Target, a hemerythrin-like domain-containing protein from Betaproteobacteria: MAVRVHWDNNYDTGVEVVDARHRQIVAHCNALADCIDHPEGGAAGDRQFDETLAVLMALARESFSIKEVLLAEGGSHEVDDLRFEGEEFDFLASEIMTTENFERIELQSFLALWWRGHLVGAANKFRSLGRQRSVVSDRQ

Starting binder, an antibody Fv: VH: EVKLVESGGGLVKPGGSLKLSCTASGITFSKVLMSWVRQIPEKRLEWVASIDNKGNIYYPDSVKGRFTISRDNVRNILYLQMSSLRSEDTALYYCARPPFIRYWGQGTLVTVSS VL: DIVMTQAAFSNPVTLGTSASISCRSTKSLLYSNGLNYLYWYLQKPGQSPQLLIYQGVLRASGVPDRFSSSGSGTDFTLRISRVEAEDVGVYYCAQMRMGTATFGGGTKLEIK

Co-folded model of the target and the binder:
């Protein structure tokens, strides 16, 4: 069964560019679920899924790039954890995008679960950094 | 349809060498990670080697230095070169295809005995 | 490194009842993305292993919904409701990440 991600306040990082990309990623996870639950037949259906997946992968790469820069420039102790998550996603994306052997439901469910878990962790990292920077700014 | 067929197993003496092959079809072989997993009779499964599409290679300590995984992306063949074989290497050797080691061949038996 | 531990046998079960198979890891399989990198396999007599559960909770295609996995961190349970004769075999848990893997010793499920 396809997995849908409903936006939760726990996903909010407080950094608009990060949150905007995360909302787009969630929307594409749900668009993949729509492709599974309401399939169009034949080649049109195949193309719609593949196009949605390609956009999701591009959004993911952009999201990791932005988050890594922001955490590193902010001095976060958690930047190495984010880098490891990005490397793992790149590994999985390489396998996903280069094989046709995944069942579409298996792929969609994995991606939705993976991002849902990642969003919580990322939000925690960025809220922690934002509190740190706010305290420093108040000190002048 | 994904099909993985192992070959090259047999009887070998301790200290000897053996080269296993796995022919893959139904996949874009050059673009996927491939693995070898062995099953000691009536015992657990043990992963023994992986090679990804970028040429990165992974081994557990139990075989590192003795086993070499390689691939021929033109012929779609995965190899396992085994040397300095020991009795504990006796097992059924599976070729396995990620992700999540989902597709398995039928296995080829390696027996290391005096 | 990581050791995956299973009991060698489950209690024999009556057809149509439930079975549970436990798996324990020496290190947490719960990673920073909130996912457990845990997998379940069934090896039926005379066959290669087949994937049942991946990424902690997801059923592989073709696996009936009477198979489910629960747990997090170091302790995991595969539950089989309404056990059928075709469920006989050895169940393996595994941890897998980034091209590496570790399997448990397997738990044999038997029908009374």

The site was mostly helical. A hydrophobic patch (target F91, L92, F110, L113 and W114) lay among acidic residues (target D81, E85, E88, E95 and E106), with a loop carrying target N101, F102 and E103 alongside. Binder residues are marked HC for the heavy chain or LC for the light chain, numbered sequentially along each chain rather than by an antibody scheme. Unmarked residues belong to the target.

All structures and outcomes here were computed, and none was measured. Each candidate was built from and compared with the baseline, the best design up to that point.

## Candidate 1: LC Y54N

LC Y54, a framework residue just before CDR-L2, rested against target E106 and hydrogen-bonded to its backbone. When LC Y54N was introduced, predicted binding declined sharply.

The complex could not be placed with confidence, so no new contacts could be read. Asparagine can form hydrogen bonds but is much shorter than tyrosine, and it may have lacked the reach and surface to do the same job. The starting design remained the baseline.

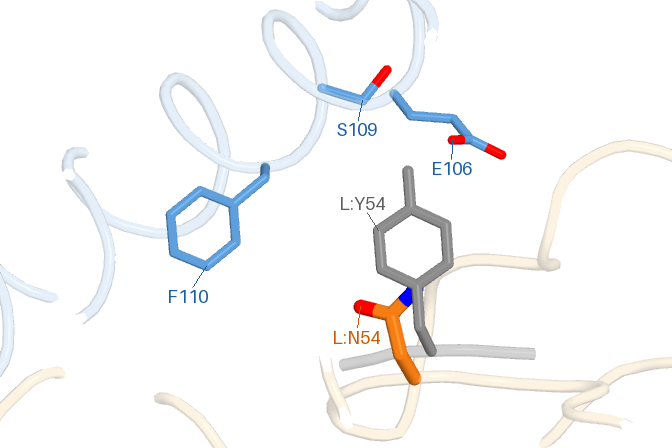
LC Y54N near target E106, S109 and F110, with the old side chain gray, the new one orange and target residues blue. Only one of the repeated predictions is pictured each time, with dashes for its possible hydrogen bonds; the text goes by what most predictions agree on, which may be fewer bonds.

## Candidate 2: HC K31D + HC P99I

HC K31, in CDR-H1, only grazed target S94, E95 and T98, while HC P99, in CDR-H3, brushed F102. My reading of the prediction is that the pair strengthened binding.

HC D31 lay against T98 and hydrogen-bonded to it, and HC I99 leaned on E95. Elsewhere, LC Y54 picked up F110 and LC Q55 picked up L113. Turning two marginal positions into real contacts probably helped, although neither change could be credited alone. Both entered the baseline.

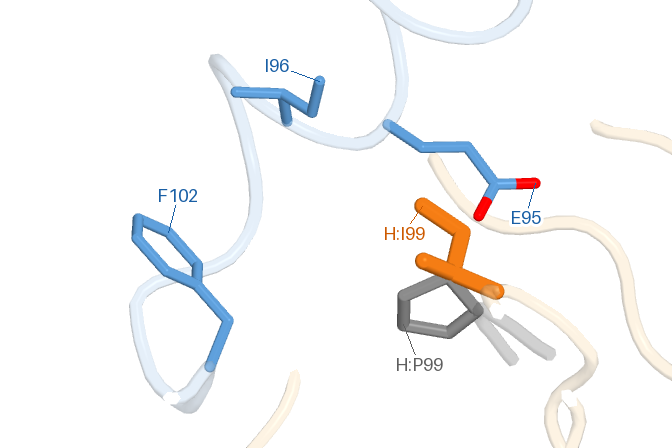
HC P99I with target E95, I96 and F102.

## Candidate 3: LC Q55Y

LC Q55, in CDR-L2, sat against target F110 and L113. For the LC Q55Y variant, the modelled interface bound better.

The tyrosine kept F110 and reached W114. Nearby, LC Y54 moved its hydrogen bond from the backbone of E106 to the side chain, while HC N53 lost one to S94. A broad aromatic ring likely covered this nonpolar patch better than a flexible amide did. The change was carried forward.

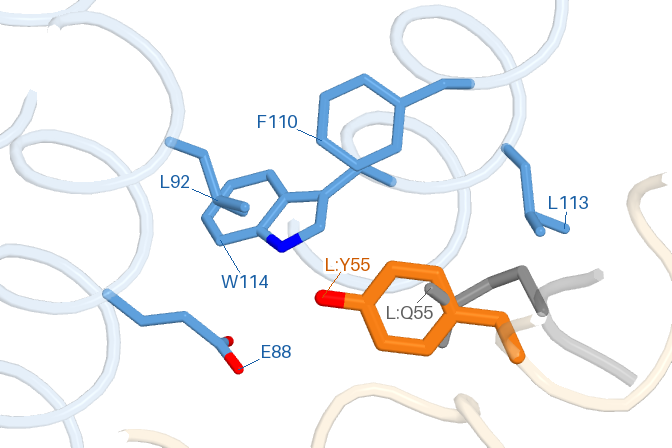
LC Q55Y with target E88, L92, F110, L113 and W114.

## Candidate 4: HC R102I + LC R59N

HC R102, in CDR-H3, formed a salt bridge with target E106, which LC R59 in CDR-L2 only skimmed. The variant was predicted to be affinity-lowering.

Neither new residue held a lasting contact with the target. LC Y54 also lost its hydrogen bond to E106, and LC Y55 and LC L58 slipped off W114 and F110, respectively. A salt bridge gained between LC R97 and E88 evidently did not compensate. Removing two positive charges beside a glutamate was a plausible cause, though their shares could not be separated. The baseline was kept.

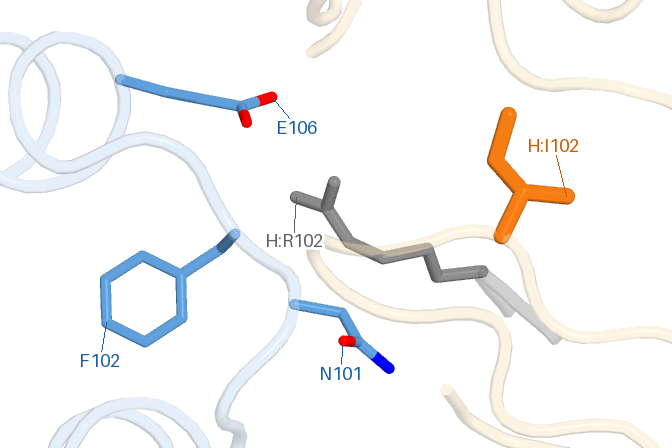
HC R102I with target N101, F102 and E106.

## Candidate 5: LC S61V

LC S61, in CDR-L2, touched target E103 and hydrogen-bonded to E106 through both its backbone and its side chain. It seemed from the model that LC S61V was unfavorable to binding.

Valine lay against E103 and E106 but bonded to neither. It has no hydroxyl to offer a carboxylate, and its branched shape may also have disturbed the close backbone approach. Serine was retained.

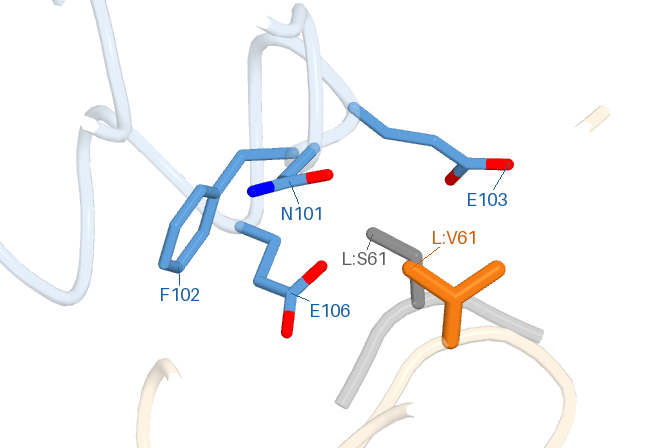
LC S61V with target N101, F102, E103 and E106.

## Candidate 6: LC S61Y

The same serine, with its contact to target E103 and its hydrogen bonds to E106, was next replaced by tyrosine. With LC S61Y in the baseline, computed binding declined.

Only the E103 contact survived. Tyrosine has a hydroxyl, but carries it far from the backbone. Together with valine, this suggested that the position needed a small side chain with its donor close in. The baseline did not change.

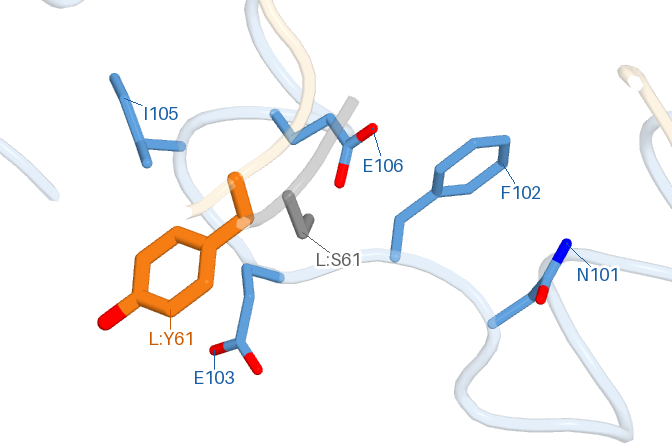
LC S61Y with target N101, F102, E103, I105 and E106.

## Candidate 7: HC F100L + LC S32H

HC F100, in CDR-H3, nestled against target L92 and F110, and LC S32, in CDR-L1, hydrogen-bonded to D81. I take from the prediction that this pair greatly weakened binding.

HC L100 touched F102 in place of L92 and F110. LC H32 kept the bond to D81 and added some surface contact, but LC N33 came off E85 and LC S61 lost a hydrogen bond to E106. Withdrawing a ring from the hydrophobic patch was one plausible cost, and crowding by histidine another. Neither change was kept.

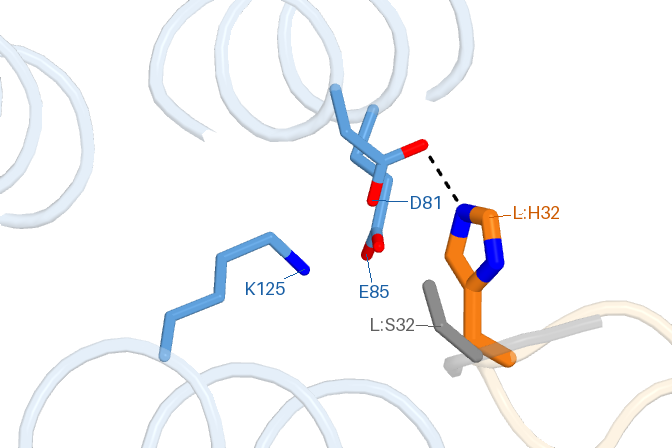
LC S32H with target D81, E85 and K125.

## Candidate 8: LC L35F + LC Y55N

LC L35, in CDR-L1, lay on target L113 and W114, and LC Y55 covered F110 and W114. For this variant, the interface was predicted to bind far worse.

LC F35 kept W114 and traded L113 for F110, while LC N55 no longer engaged the target. LC N33 shifted from E85 to H118. The short, polar asparagine probably left part of the patch uncovered, although the phenylalanine could also have contributed. The baseline stood.

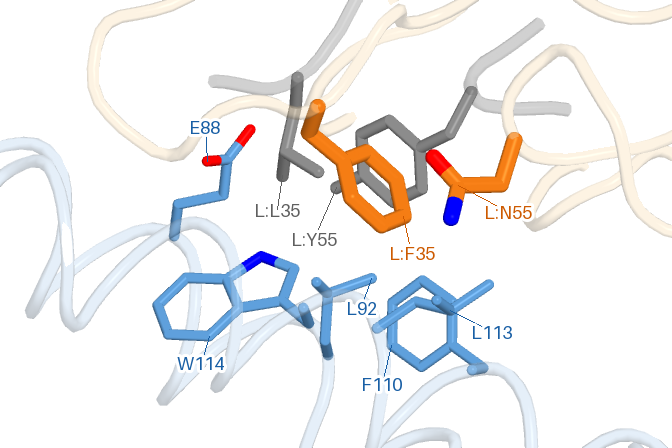
LC L35F + LC Y55N with target E88, L92, F110, L113 and W114.

## Candidate 9: HC V32K

HC V32, in CDR-H1, rested on target E95. Variant HC V32K came out as roughly affinity-preserving in the prediction.

Lysine also rested on E95, but formed no salt bridge. Elsewhere, LC N33 gained a backbone hydrogen bond with H118 and LC Y54 lost F110. Simply placing a positive charge beside a glutamate apparently brought no benefit. Valine stayed in the baseline.

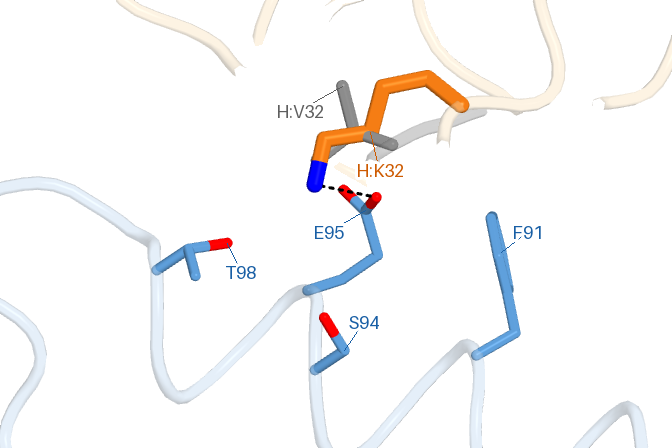
HC V32K with target F91, S94, E95 and T98.

## Candidate 10: LC N33R

LC N33, in CDR-L1, sat against target E85. It appeared that LC N33R was strongly unfavorable to predicted binding.

Arginine did not pair with E85 and only grazed G117. LC Y54 lost F110 and its hydrogen bond to E106, and LC Y55 lost W114, although LC R97 gained a salt bridge to E88. The long side chain may have fitted poorly and unsettled the light chain's hold on the patch. It was not carried forward.

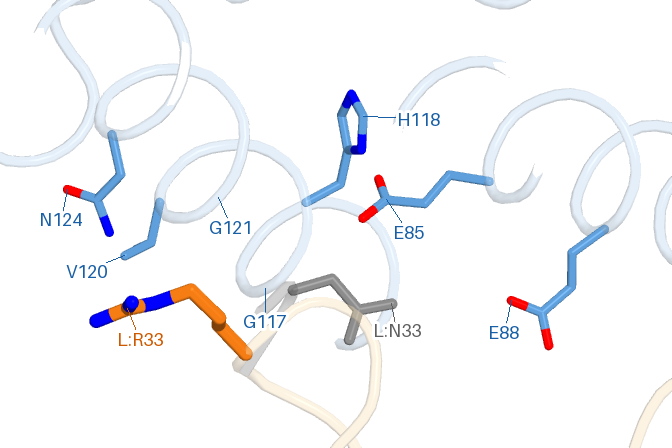
LC N33R with target E85, E88, G117, H118, V120, G121 and N124.

## Candidate 11: HC I99M + LC G34Y

In the current baseline, HC I99 contacted target F91 and L92, while LC G34, in CDR-L1, scarcely met G117. When both changes were introduced, predicted binding improved greatly.

HC M99 reached L92, E95, I96 and F102. LC Y34 lay across G117, V120 and G121 and hydrogen-bonded to N124, and LC Y55 added L113. Flexible, unbranched methionine probably reached further between helix and loop than isoleucine could. Glycines leave a flat stretch on a helix, which likely suited the tyrosine ring. The gain could not be divided between the two changes, and both joined the baseline.

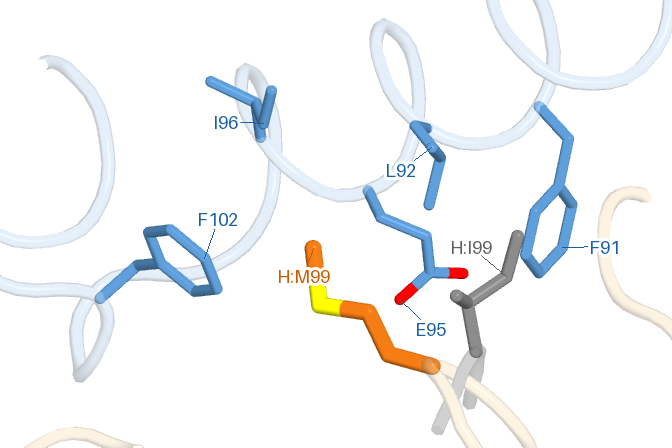
HC I99M with target F91, L92, E95, I96 and F102.

## Candidate 12: LC Y55V

LC Y55 now covered target F110, L113 and W114 and hydrogen-bonded to E88. My reading of the model is that LC Y55V severely weakened binding.

Valine held only F110, and neighboring LC V57 lost L113. Since even glutamine had reached F110 and L113, hydrophobicity alone was apparently insufficient here. The position seemed to need length, with tyrosine adding a broad face and a hydroxyl at its tip. Tyrosine was retained.

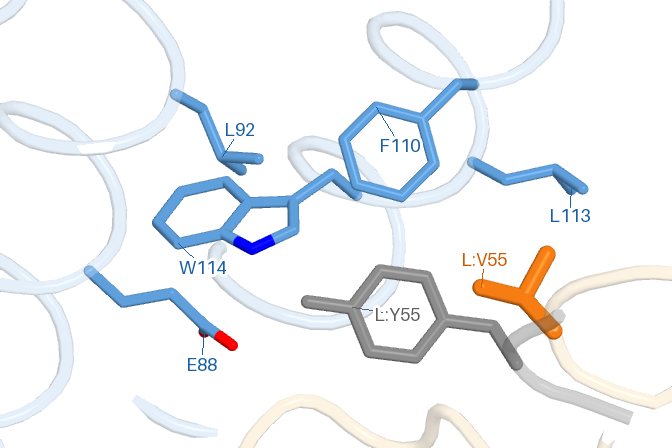
LC Y55V with target E88, L92, F110, L113 and W114.

## Candidate 13: LC L58D

LC L58, in CDR-L2, lay against target S109, F110 and L113. For the LC L58D variant, the computed interface bound worse.

Aspartate made only glancing contact with those residues, and HC M99 lost F102. A carboxylate is costly to strip of water and gains little beside nonpolar side chains, which probably explained the drop. Leucine stayed.

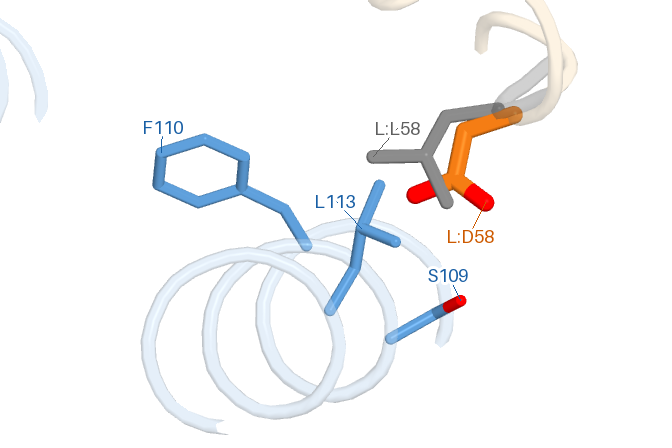
LC L58D with target S109, F110 and L113.

## Candidate 14: LC Y34N + LC Y55Q

LC Y34 spanned target G117, V120 and G121 and bonded to N124, while LC Y55 covered F110, L113 and W114 and bonded to E88. The variant was modelled as affinity-lowering.

LC N34 kept G117 and V120 but lost G121 and N124. LC Q55 kept F110 and L113 but lost W114 and E88. Each amide thus reproduced only part of its tyrosine's footprint. This agreed with the earlier preference for LC Y55, but did not isolate the value of LC Y34. The baseline kept both tyrosines.

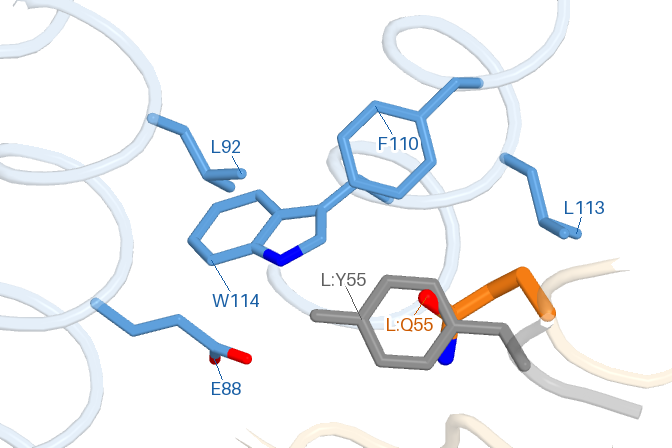
LC Y55Q with target E88, L92, F110, L113 and W114.

## Candidate 15: HC R97P + LC Y54F

HC R97, in CDR-H3, formed a salt bridge with target E95, and LC Y54 lay against E106 and hydrogen-bonded to it. The pair seemed unfavorable to binding in the prediction.

HC P97 made no persistent contact, and LC F54 touched F102 instead of E106. HC R102 also lost its salt bridge to E106, and HC M99 lost F102. Weaker pairing with the two glutamates was the likely cost, though proline may also have reshaped the loop. Neither change was adopted.

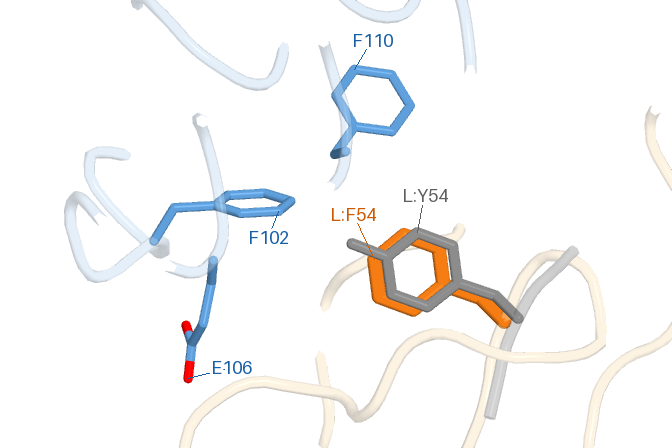
LC Y54F with target F102, E106 and F110.

## The resulting design

Candidate 11 was the best overall: VH: EVKLVESGGGLVKPGGSLKLSCTASGITFSDVLMSWVRQIPEKRLEWVASIDNKGNIYYPDSVKGRFTISRDNVRNILYLQMSSLRSEDTALYYCARPMFIRYWGQGTLVTVSS VL: DIVMTQAAFSNPVTLGTSASISCRSTKSLLYSNYLNYLYWYLQKPGQSPQLLIYYGVLRASGVPDRFSSSGSGTDFTLRISRVEAEDVGVYYCAQMRMGTATFGGGTKLEIK

It differed from the start by HC K31D + HC P99M + LC G34Y + LC Q55Y. It was predicted to bind far better, and its interface was modelled with confidence. HC D31 no longer showed a clear target contact, so its contribution remained uncertain.

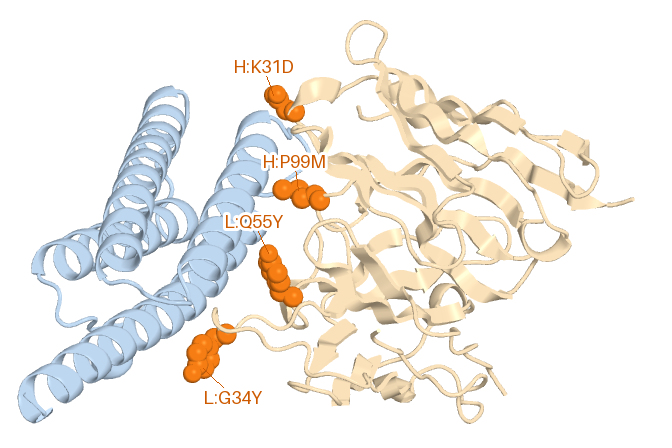
The whole final complex, with the target pale blue, the binder pale orange and side chains that differ from the start as orange spheres.

## What the predictions favor

The predictions favor large nonpolar side chains over target F110, L113 and W114. The clearest evidence was for tyrosine at LC 55, whose hydroxyl could also reach E88, and for leucine at LC 58, with LC L35 alongside. Methionine at HC 99 and phenylalanine at HC 100 suited the region around L92, and tyrosine at LC 34 suited the flat helix face from G117 to N124, though these were only tested in paired changes.

Around the patch, the predictions favor well-placed partners for the target's glutamates. E106 was held by LC Y54, the small LC S61 and HC R102, and E95 by HC R97. LC Y37 bonded to E88, and the compact LC N33 sat against E85.

The changes to avoid are short or charged side chains on the hydrophobic patch, bulk at LC 61, and loss of the groups that bond to E106. Positive charge should not be added merely because the site is acidic: lysine at HC 32 left predicted binding about the same, and arginine at LC 33 lowered it sharply.